# Reading a minibinder interface, one mutation at a time

The starting design is a helical minibinder of 67 residues that lays its first and third helices against its target, a 2-C-methyl-D-erythritol 2,4-cyclodiphosphate synthase domain-containing protein from the Terrabacteria group. Every structure and binding effect described here is computed, and none is measured.

Target sequence: MTHLDETTRTELVREIVLALAKKQRLAFASDFHAFAEGRTLTLAGVTFDAFPKGPNTKRSDGDVVAHAIVMALAAAVNKGDIDDWFPDKGETRVRSIDYLPEIRLRLIEPDHLIINTIDVTILCGEQPRMKKRLPEMQRNIAEGLGIDSDQVHVKVSSMDGQDEIAKLEGIKAHVLVSLWVGL

Starting binder sequence: SRVRKLYEQLRELLKDILSDADLQELRDEYEKIMAAAKGPEDEPEAVEKLVNVAIRIVILAWRRASR

A model of the two together, with the target as the first chain:
């Protein structure tokens, strides 16, 4: 057994701290869909059945939160866009929240991404009200990615109806991820 | 070798903060790194990989303990 003297211990700790600092990354992505009547709105796997509109999309449920998370994680390692990972094959409609356990297995684990924080801002008009559903969104994201729910922060902003989303009747998500890459 | 010396130093540094399972994972990852090294020209990369693996194991162990 090798015993560490104080100088060797200090230098080893310094090397670890420097390596950790070099691997820290921020990644950002956004997704937006305009609404259509009679479509279901889903955000981080949470449906808003009483709301009469939802994303006008072909294949997926248009979950802008799930899409932006996938794109932010892929951007962190410069590995393409959501269409590269989940191309439209003309198959059945899919729940986009289910992309998260798949991206966990196909990107996070193989590339050793270590997520620190996922920070989500949902931009929409005054409706639907979603404040009481935000903890469910956070749990769904955390479960999909295999992280603790207190690493996921979801918030809503209407921008007092003055942003492009209020004018265009749609839903947007901004996602910022703090993580380490290449460990 | 330099990589083996580093592994022994990391193991000694981390023995009191990692579980036996985490220390075994560190050993398993070290052995994968050594098996992949084809000669002395790979040593700098192997050193870097070993430091990174040790950091990954520590962060993940810390999160489990913080729950």
């Amino acid at each position: 057994m090798t015993h560490l003297d104080e100088t060797t211990r200090t230098e080893l700790v310094r090397e670890i701290v420097l390596a950790l600092a070099k691997k820290q990354r921020l990644a950002f992505a956004s997704d937006f869909h305009a609404f259509a009547e009679g479509r279901t709105l889903t955000l981080a796997g949470v449906t808003f059945d009483a709301f009469p509109k939802g994303p006008n999309t072909k294949r997926s449920d248009g979950d802008v939160v799930a899409h932006a998370i996938v794109m932010a994680l892929a951007a962190a390692v410069n590995k393409g866009d959501i269409d590269d990972w989940f191309p439209d094959k003309g198959e059945t409609r899919v729940r986009s929240i289910d992309y998260l356990p798949e991206i966990r297995l196909r990107l996070i684990e193989p590339d050793h991404l270590i997520i620190n924080t996922i920070d989500v801002t949902i931009l929409c008009g005054e409706q639907p009200r979603m404040k009481k559903r935000l903890p469910e969104m956070q749990r769904n994201i955390a479960e999909g990615l295999g992280i603790d729910s207190d690493q996921v922060h979801v918030k809503v902003s209407s921008m007092d109806g003055q942003d492009e989303i209020a004018k265009l009747e749609g839903i947007k998500a901004h996602v910022l991820v703090s993580l380490w890459v290449g460990l | 070798s330099r990589v083996r010396k580093l592994y022994e130093q990391l193991r000694e540094l981390l023995k009191d903060i990692l579980s036996d399972a985490d220390l075994q994972e560190l050993r398993d990852e070290y052995e994968k790194i050594m098996a992949a090294a084809k000669g002395p020209e790979d040593e700098p990369e192997a050193v870097e990989k070993l430091v990174n693996v040790a950091i990954r194991i520590v962060i993940l162990a810390w999160r489990r303990a913080s729950r």

The binder's first helix meets the target's N-terminal stretch, from Thr2 to Val13. Its third helix runs past target Ile16, Ala19 and Leu20, the C-terminal Leu183, and the strand residues Ile114 and Trp180, while its tail reaches target Asp148. Each step mutates the running best, which at first is the starting design.

## The rim of the interface

Binder Glu12, in the first helix, rests against target Thr2 and Leu4. If Glu12Gln is made, would you expect a stronger or weaker binder?

Neither: predicted binding is comparable, so the starting design stays. Gln12 touches the same residues, although binder Arg67 loses its packing against target Asp148. Glutamine has roughly the shape of glutamate, which suggests that the negative charge matters little here.

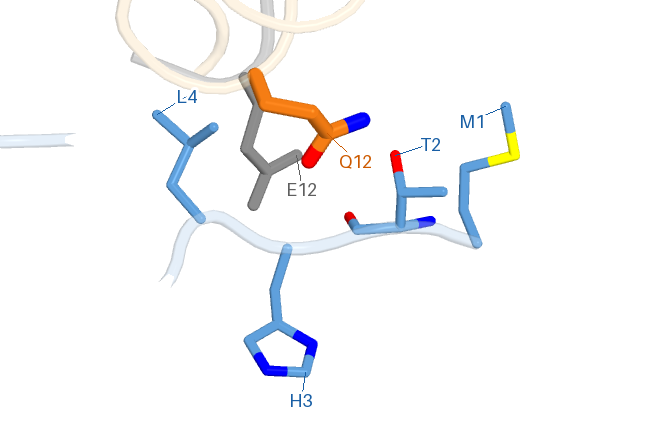
Glu12Gln beside target Thr2 and Leu4, with the old side chain in gray, the new one in orange and target residues in blue. Throughout, dashed lines are the polar contacts of just the one model drawn; only those that persist from model to model count as bonds in the text.

## Along the third helix

Binder Val47 makes no lasting target contact, while Arg63 hydrogen-bonds to the backbone of target Ile115. Should Val47Lys + Arg63Met bind worse than the running best?

No, it is predicted to bind better, and both mutations are carried forward. Lys47 also lacks a steady partner, and Met63 only grazes target Ile114, Ile115 and Gln151. Contact with target Leu20 passes from binder Ile55 to Ile59. Methionine may suit this partly nonpolar strand surface better than arginine, but this step cannot separate the two mutations.

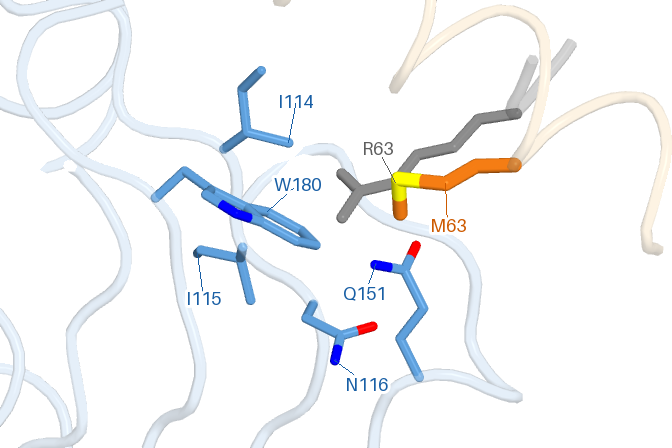
Arg63Met near target Ile114, Ile115, Gln151 and Trp180.

Binder Glu48 brushes target Lys23, and Asn52 hydrogen-bonds to the backbone of target Gly182 while leaning on Leu183. Were the binder to carry Glu48Trp + Asn52Met, how would it fare?

Far worse than the running best, by prediction. No reliable bound arrangement emerges, so there are no new contacts to read. Two polar side chains become larger, greasier ones, which may be a poor match for a lysine and an exposed backbone. Either could be responsible.

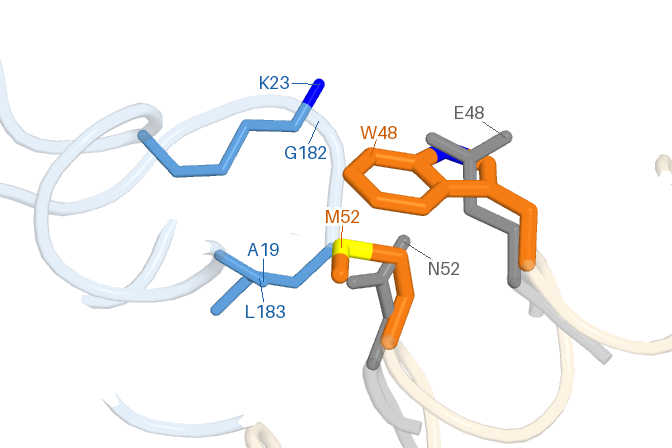
Glu48Trp + Asn52Met with target Ala19, Lys23, Gly182 and Leu183.

Binder Leu60 lies against target Ile114. Is Leu60Lys a gain, a loss or neutral for binding?

It is a predicted gain and joins the running best. Lys60 only skims Ile114, but binder Met63 now settles against target Ile114 and Trp180. A plausible reading is that flexible lysine turns its charge toward water and leaves its neighbor room to pack.

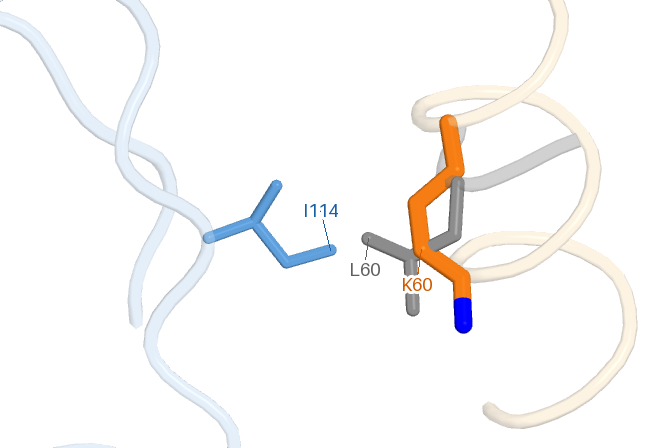
Leu60Lys next to target Ile114.

Binder Ile59 nestles among target Leu20, Ile114 and Trp180, with Lys60 at the edge of Ile114. Would Ile59Leu + Lys60Glu make the binder stronger or weaker?

Much weaker, as modelled. Leu59 keeps Ile114 and Trp180 but loses Leu20, and Glu60 finds no stable contact. Binder Asn52 regains its hydrogen bond to target Gly182, yet binder Val51, Arg56 and Met63 each give up some packing. The altered branching, the reversed charge or both may unsettle the helix.

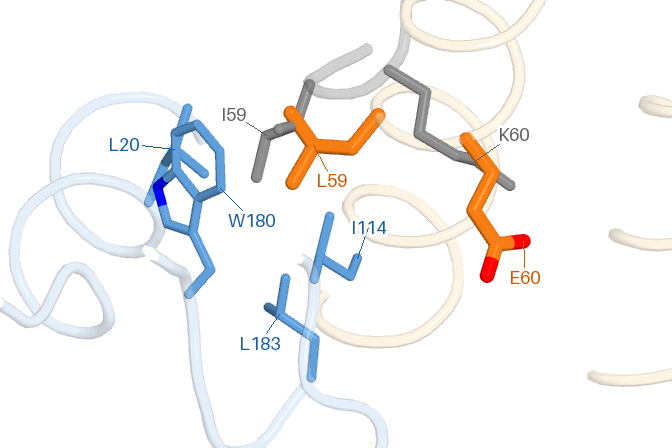
Ile59Leu + Lys60Glu among target Leu20, Ile114, Trp180 and Leu183.

Ile59Met alone changes that same link between target Leu20, Ile114 and Trp180. Should this variant bind worse than the running best?

Yes, it is expected to. Met59 also misses Leu20, and several binder-to-target contacts go with it: Val51 to Glu15, Met63 to Trp180, and the salt bridge from Arg67 to Asp148. Since leucine and methionine are both nonpolar, the site seems to favor isoleucine's particular shape.

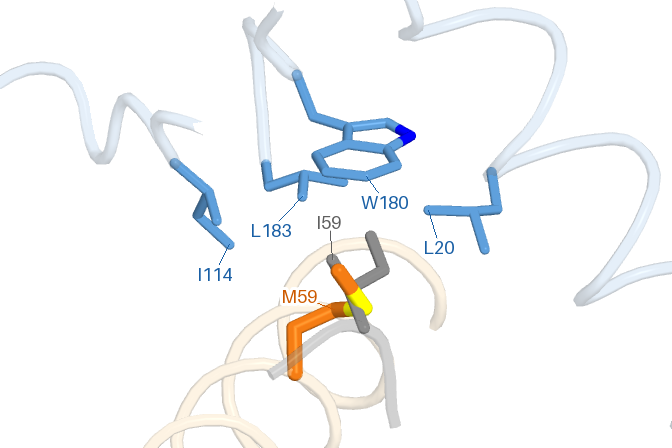
Ile59Met with target Leu20, Ile114 and Trp180.

## The target's N-terminal helix and its strands

In the binder's first helix, Gln9 sits against target Leu4 and Thr8. How would a binder carrying Gln9Met fare against the running best?

It is predicted to do worse. Met9 touches the same residues, so the contacts do not explain the loss. A polar tip may simply be more comfortable here.

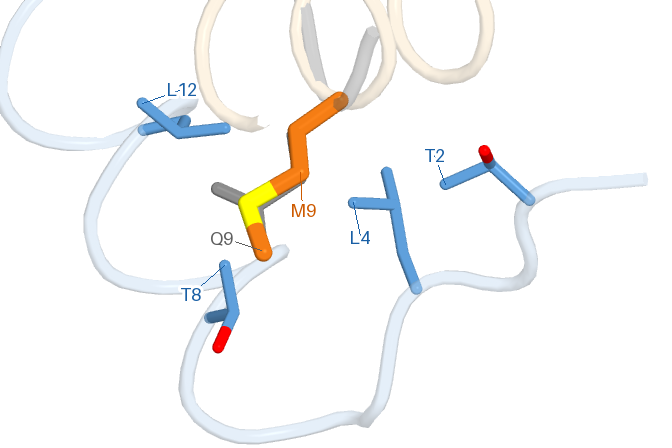
Gln9Met beside target Leu4, Thr8 and Leu12.

In the running best, binder Met63 lies across target Ile114, Asn116 and Trp180. Would you call the reversal Met63Arg a gain, a loss or neutral?

A loss, as computed. Arg63 recovers its hydrogen bond to the backbone of target Ile115, but the methionine's packing disappears. So do the contacts of binder Val51 with target Glu15 and binder Ile59 with target Leu20, along with a salt bridge from binder Arg67 to target Asp150. This isolates position 63 and suggests that the hydrogen bond is worth less than the fit methionine allows.

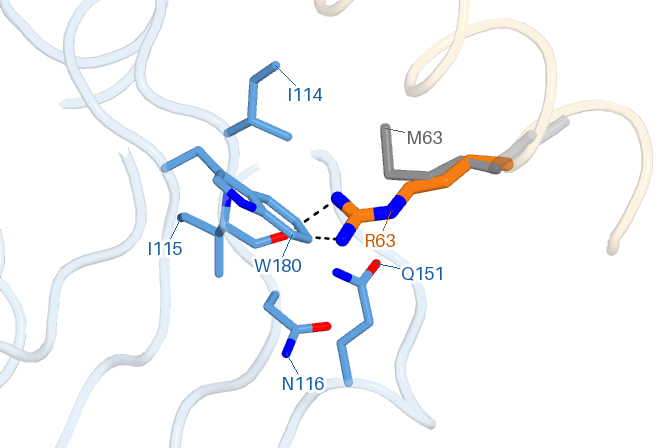
Met63Arg near target Ile114, Ile115, Asn116 and Trp180, with the old binder laid onto the new pose.

## Around the two ends of the target chain

Binder Asn52, in the third helix, rests on the target's terminal Leu183. If Asn52Val is made, is the result stronger or weaker?

Far weaker in the prediction, which yields no dependable placement of the binder. Valine branches close to the backbone, is a modest helix former and has no hydrogen-bonding group on its side chain. Together with the earlier variant containing Met52, this hints that a small polar residue suits the target's chain end.

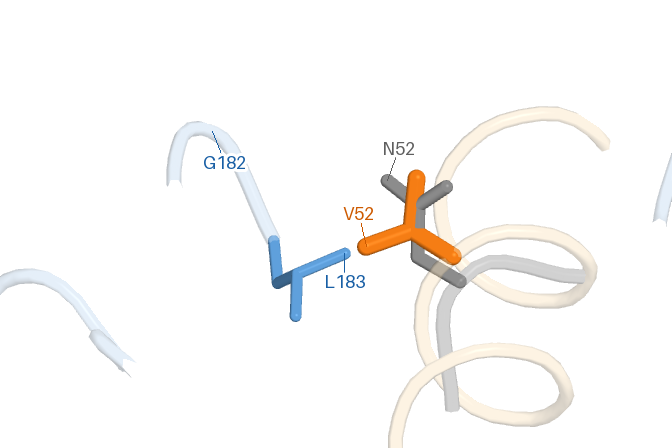
Asn52Val next to target Gly182 and Leu183.

Binder Leu13 fits against target Leu4, Leu12 and Val13, while binder Ile55 meets target Ile16, Ala19 and Leu183. Should Leu13Tyr + Ile55Val bind worse than the running best?

Yes, it is predicted to bind far worse, and its position on the target becomes uncertain. Tyrosine may be too bulky and polar for the aliphatic patch that leucine occupies, though the trimming at position 55 cannot be judged separately here.

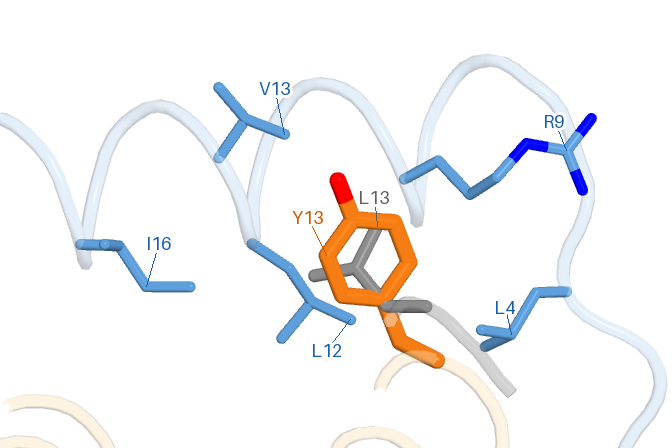
Leu13Tyr among target Leu4, Arg9, Leu12, Val13 and Ile16.

Binder Arg56 stretches from the third helix along target His112, Ile114 and Leu183, hydrogen-bonding to the backbone of Leu183. How would Arg56Lys fare?

Worse than the running best, as modelled. Lys56 retains only Ile114. Binder Met63 loses target Ile114 and Trp180, although binder Ile55 picks up target Leu20. The charge is unchanged, so arginine's reach and broad hydrogen-bonding head probably make the difference.

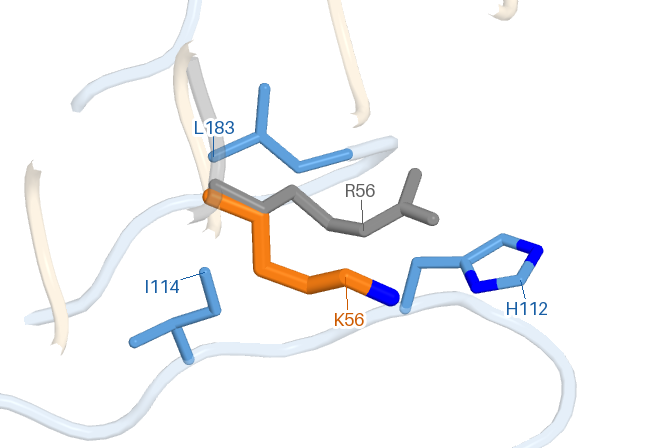
Arg56Lys with target His112, Ile114 and Leu183.

Gln9Val replaces the binder glutamine that lies against target Leu4 and Thr8. Is that a gain, a loss or neutral?

It is a large predicted loss, leaving no trustworthy model of the complex. Both nonpolar replacements at this position fall behind glutamine. Valine may do worse than methionine because it is also shorter and less at home in a helix.

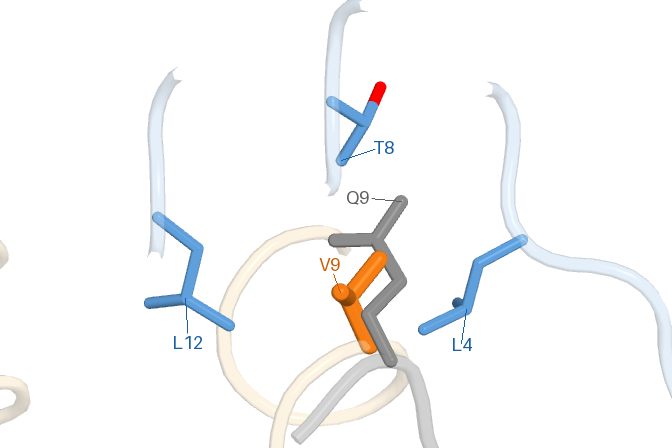
Gln9Val near target Leu4, Thr8 and Leu12.

Binder Arg56 engages target His112, Ile114 and Leu183, while Arg67, in the binder's tail, forms salt bridges with target Asp148 and Asp150. Would Arg56Phe + Arg67Met give a stronger or weaker binder?

A much weaker one is predicted, with no convincing docked structure. Phenylalanine cannot supply arginine's side-chain hydrogen bond, and methionine cannot form salt bridges. The lysine result makes position 56 a reasonable suspect, but the share due to position 67 is unknown.

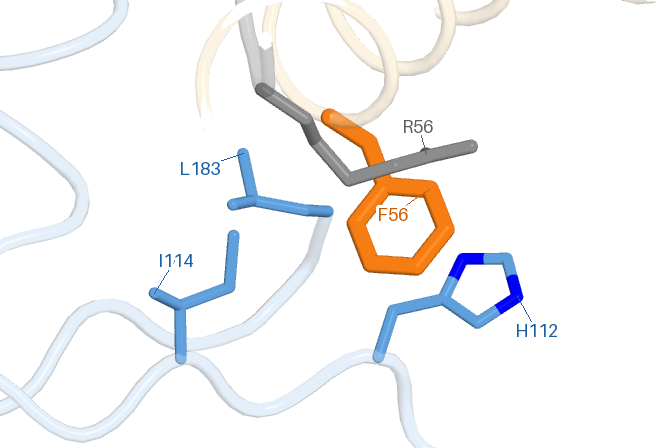
Arg56Phe beside target His112, Ile114 and Leu183.

## Where helix meets helix

In the binder's first helix, Glu12 contacts target Thr2 and Leu4, and Leu14 just reaches target Ile16. Should Glu12Ala + Leu14Phe bind worse than the running best?

Yes, far worse by computation. Ala12 keeps only Leu4, Phe14 presses against Ile16, and the binder shifts on the target. Binder Met63 leaves target Trp180, and binder Arg67 loses its salt bridges. The larger ring may lever the binder out of place, though shortening residue 12 could also contribute.

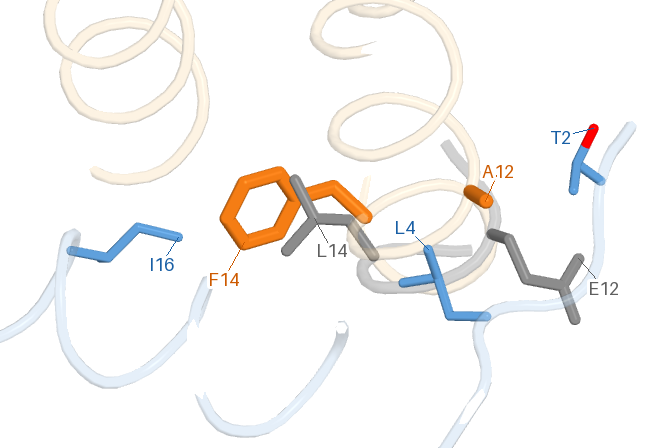
Glu12Ala + Leu14Phe with target Thr2, Leu4 and Ile16.

Binder Ile55, midway along the third helix, touches target Ile16, Ala19 and Leu183. Were the binder to carry Ile55Ala, how would it fare?

It is predicted to bind far better and becomes the running best. Ala55 rests against target Leu20 instead. Other binder-to-target contacts lapse: Leu10 to Leu12, Met63 to Trp180, and the salt bridge from Arg67 to Asp150. The contacts alone therefore do not explain the gain. Alanine favors helices and may let the surfaces meet with less strain. If so, tyrosine is the likelier source of trouble in Leu13Tyr + Ile55Val, although valine keeps the branching that alanine sheds.

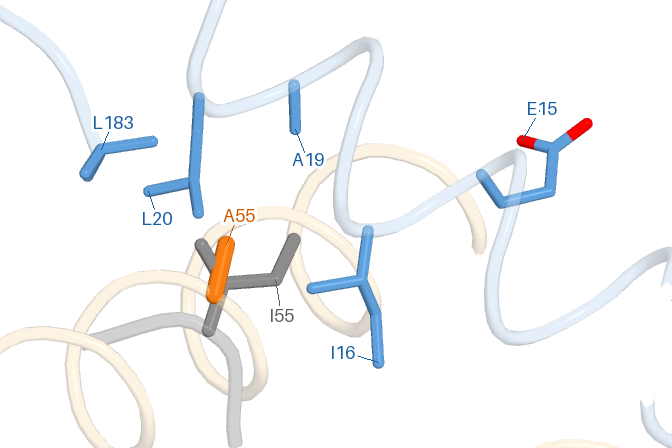
Ile55Ala among target Ile16, Ala19, Leu20 and Leu183.

One helical turn away, binder Val51 leans on target Glu15. Does Val51Ile count as a gain, a loss or neutral?

The prediction is neutral, so valine stays. Ile51 still meets Glu15, while binder Arg67 drops a hydrogen bond to target Gln151. The extra carbon apparently fits without finding anything useful to do.

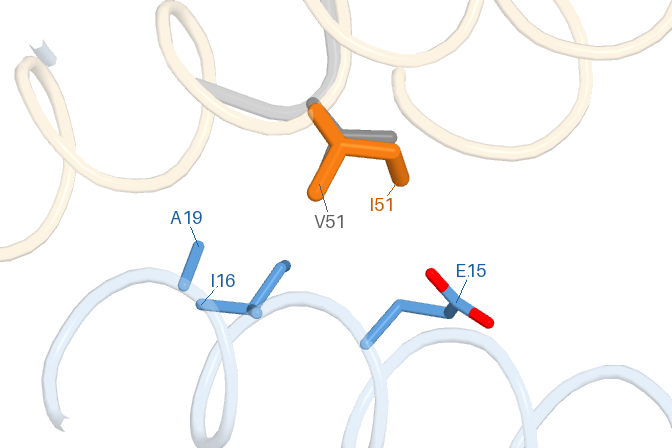
Val51Ile near target Glu15, Ile16 and Ala19.

## Beside the target's N-terminal loop

Binder Glu8, in the first helix, makes only glancing contact with target Thr2. Would Glu8Asp leave the binder stronger or weaker?

Neither: modelled binding is about the same, and glutamate stays. Asp8 sits more firmly against Thr2, while binder Arg67 again loses its hydrogen bond to target Gln151. This peripheral site seems to accept either acidic side chain.

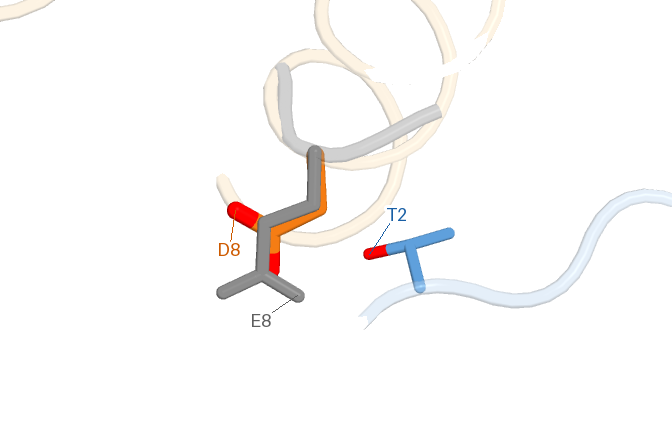
Glu8Asp next to target Thr2.

## The whole interface

The best design overall carries Val47Lys + Ile55Ala + Leu60Lys + Arg63Met. It is predicted to bind far better than the starting design, and its interface is modelled with confidence.

Final binder sequence: SRVRKLYEQLRELLKDILSDADLQELRDEYEKIMAAAKGPEDEPEAKEKLVNVAARIVIKAWMRASR

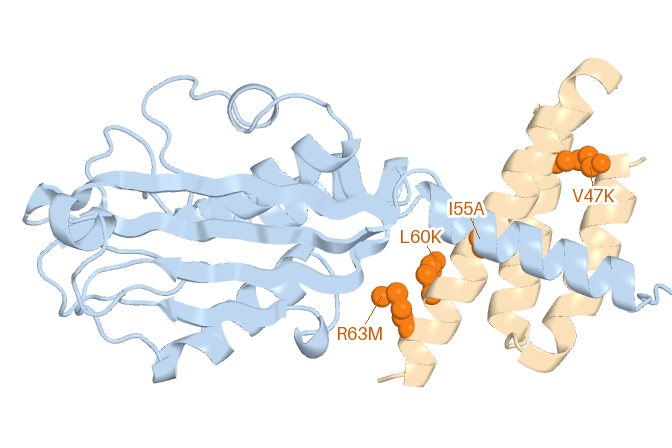
The final complex, with the target in pale blue, the binder in pale orange and the side chains that differ from the start as orange spheres.

On the binder's first helix, the predictions favor glutamine at 9 and retain leucine at 13, against target Leu4, Arg9, Leu12 and Val13. Position 12 accepts glutamate or glutamine, and position 8 either acid.

On the third helix, they favor a small alanine at 55 facing target Leu20, and isoleucine at 59 spanning target Leu20, Ile114 and Trp180. Around target Leu183, they prefer a small polar asparagine at binder position 52 and a long, hydrogen-bonding arginine at 56. Lysine does better than leucine at 60, and methionine better than arginine at 63, even though Met63 is not among the final design's main contacts. Position 51 takes valine or isoleucine. Binder Arg67 reaches target Asp148 and Gln151, but neither it nor Lys47 is tested alone.

The predictions argue against nonpolar replacements at 9 and 52, and against seemingly conservative swaps at 56 and 59. Aromatic residues at 13, 14, 48 and 56 also warrant caution, since each appears in a paired mutation that fares far worse. Overall, they favor compact nonpolar side chains at the center of the interface, with polar ones beside the two ends of the target chain.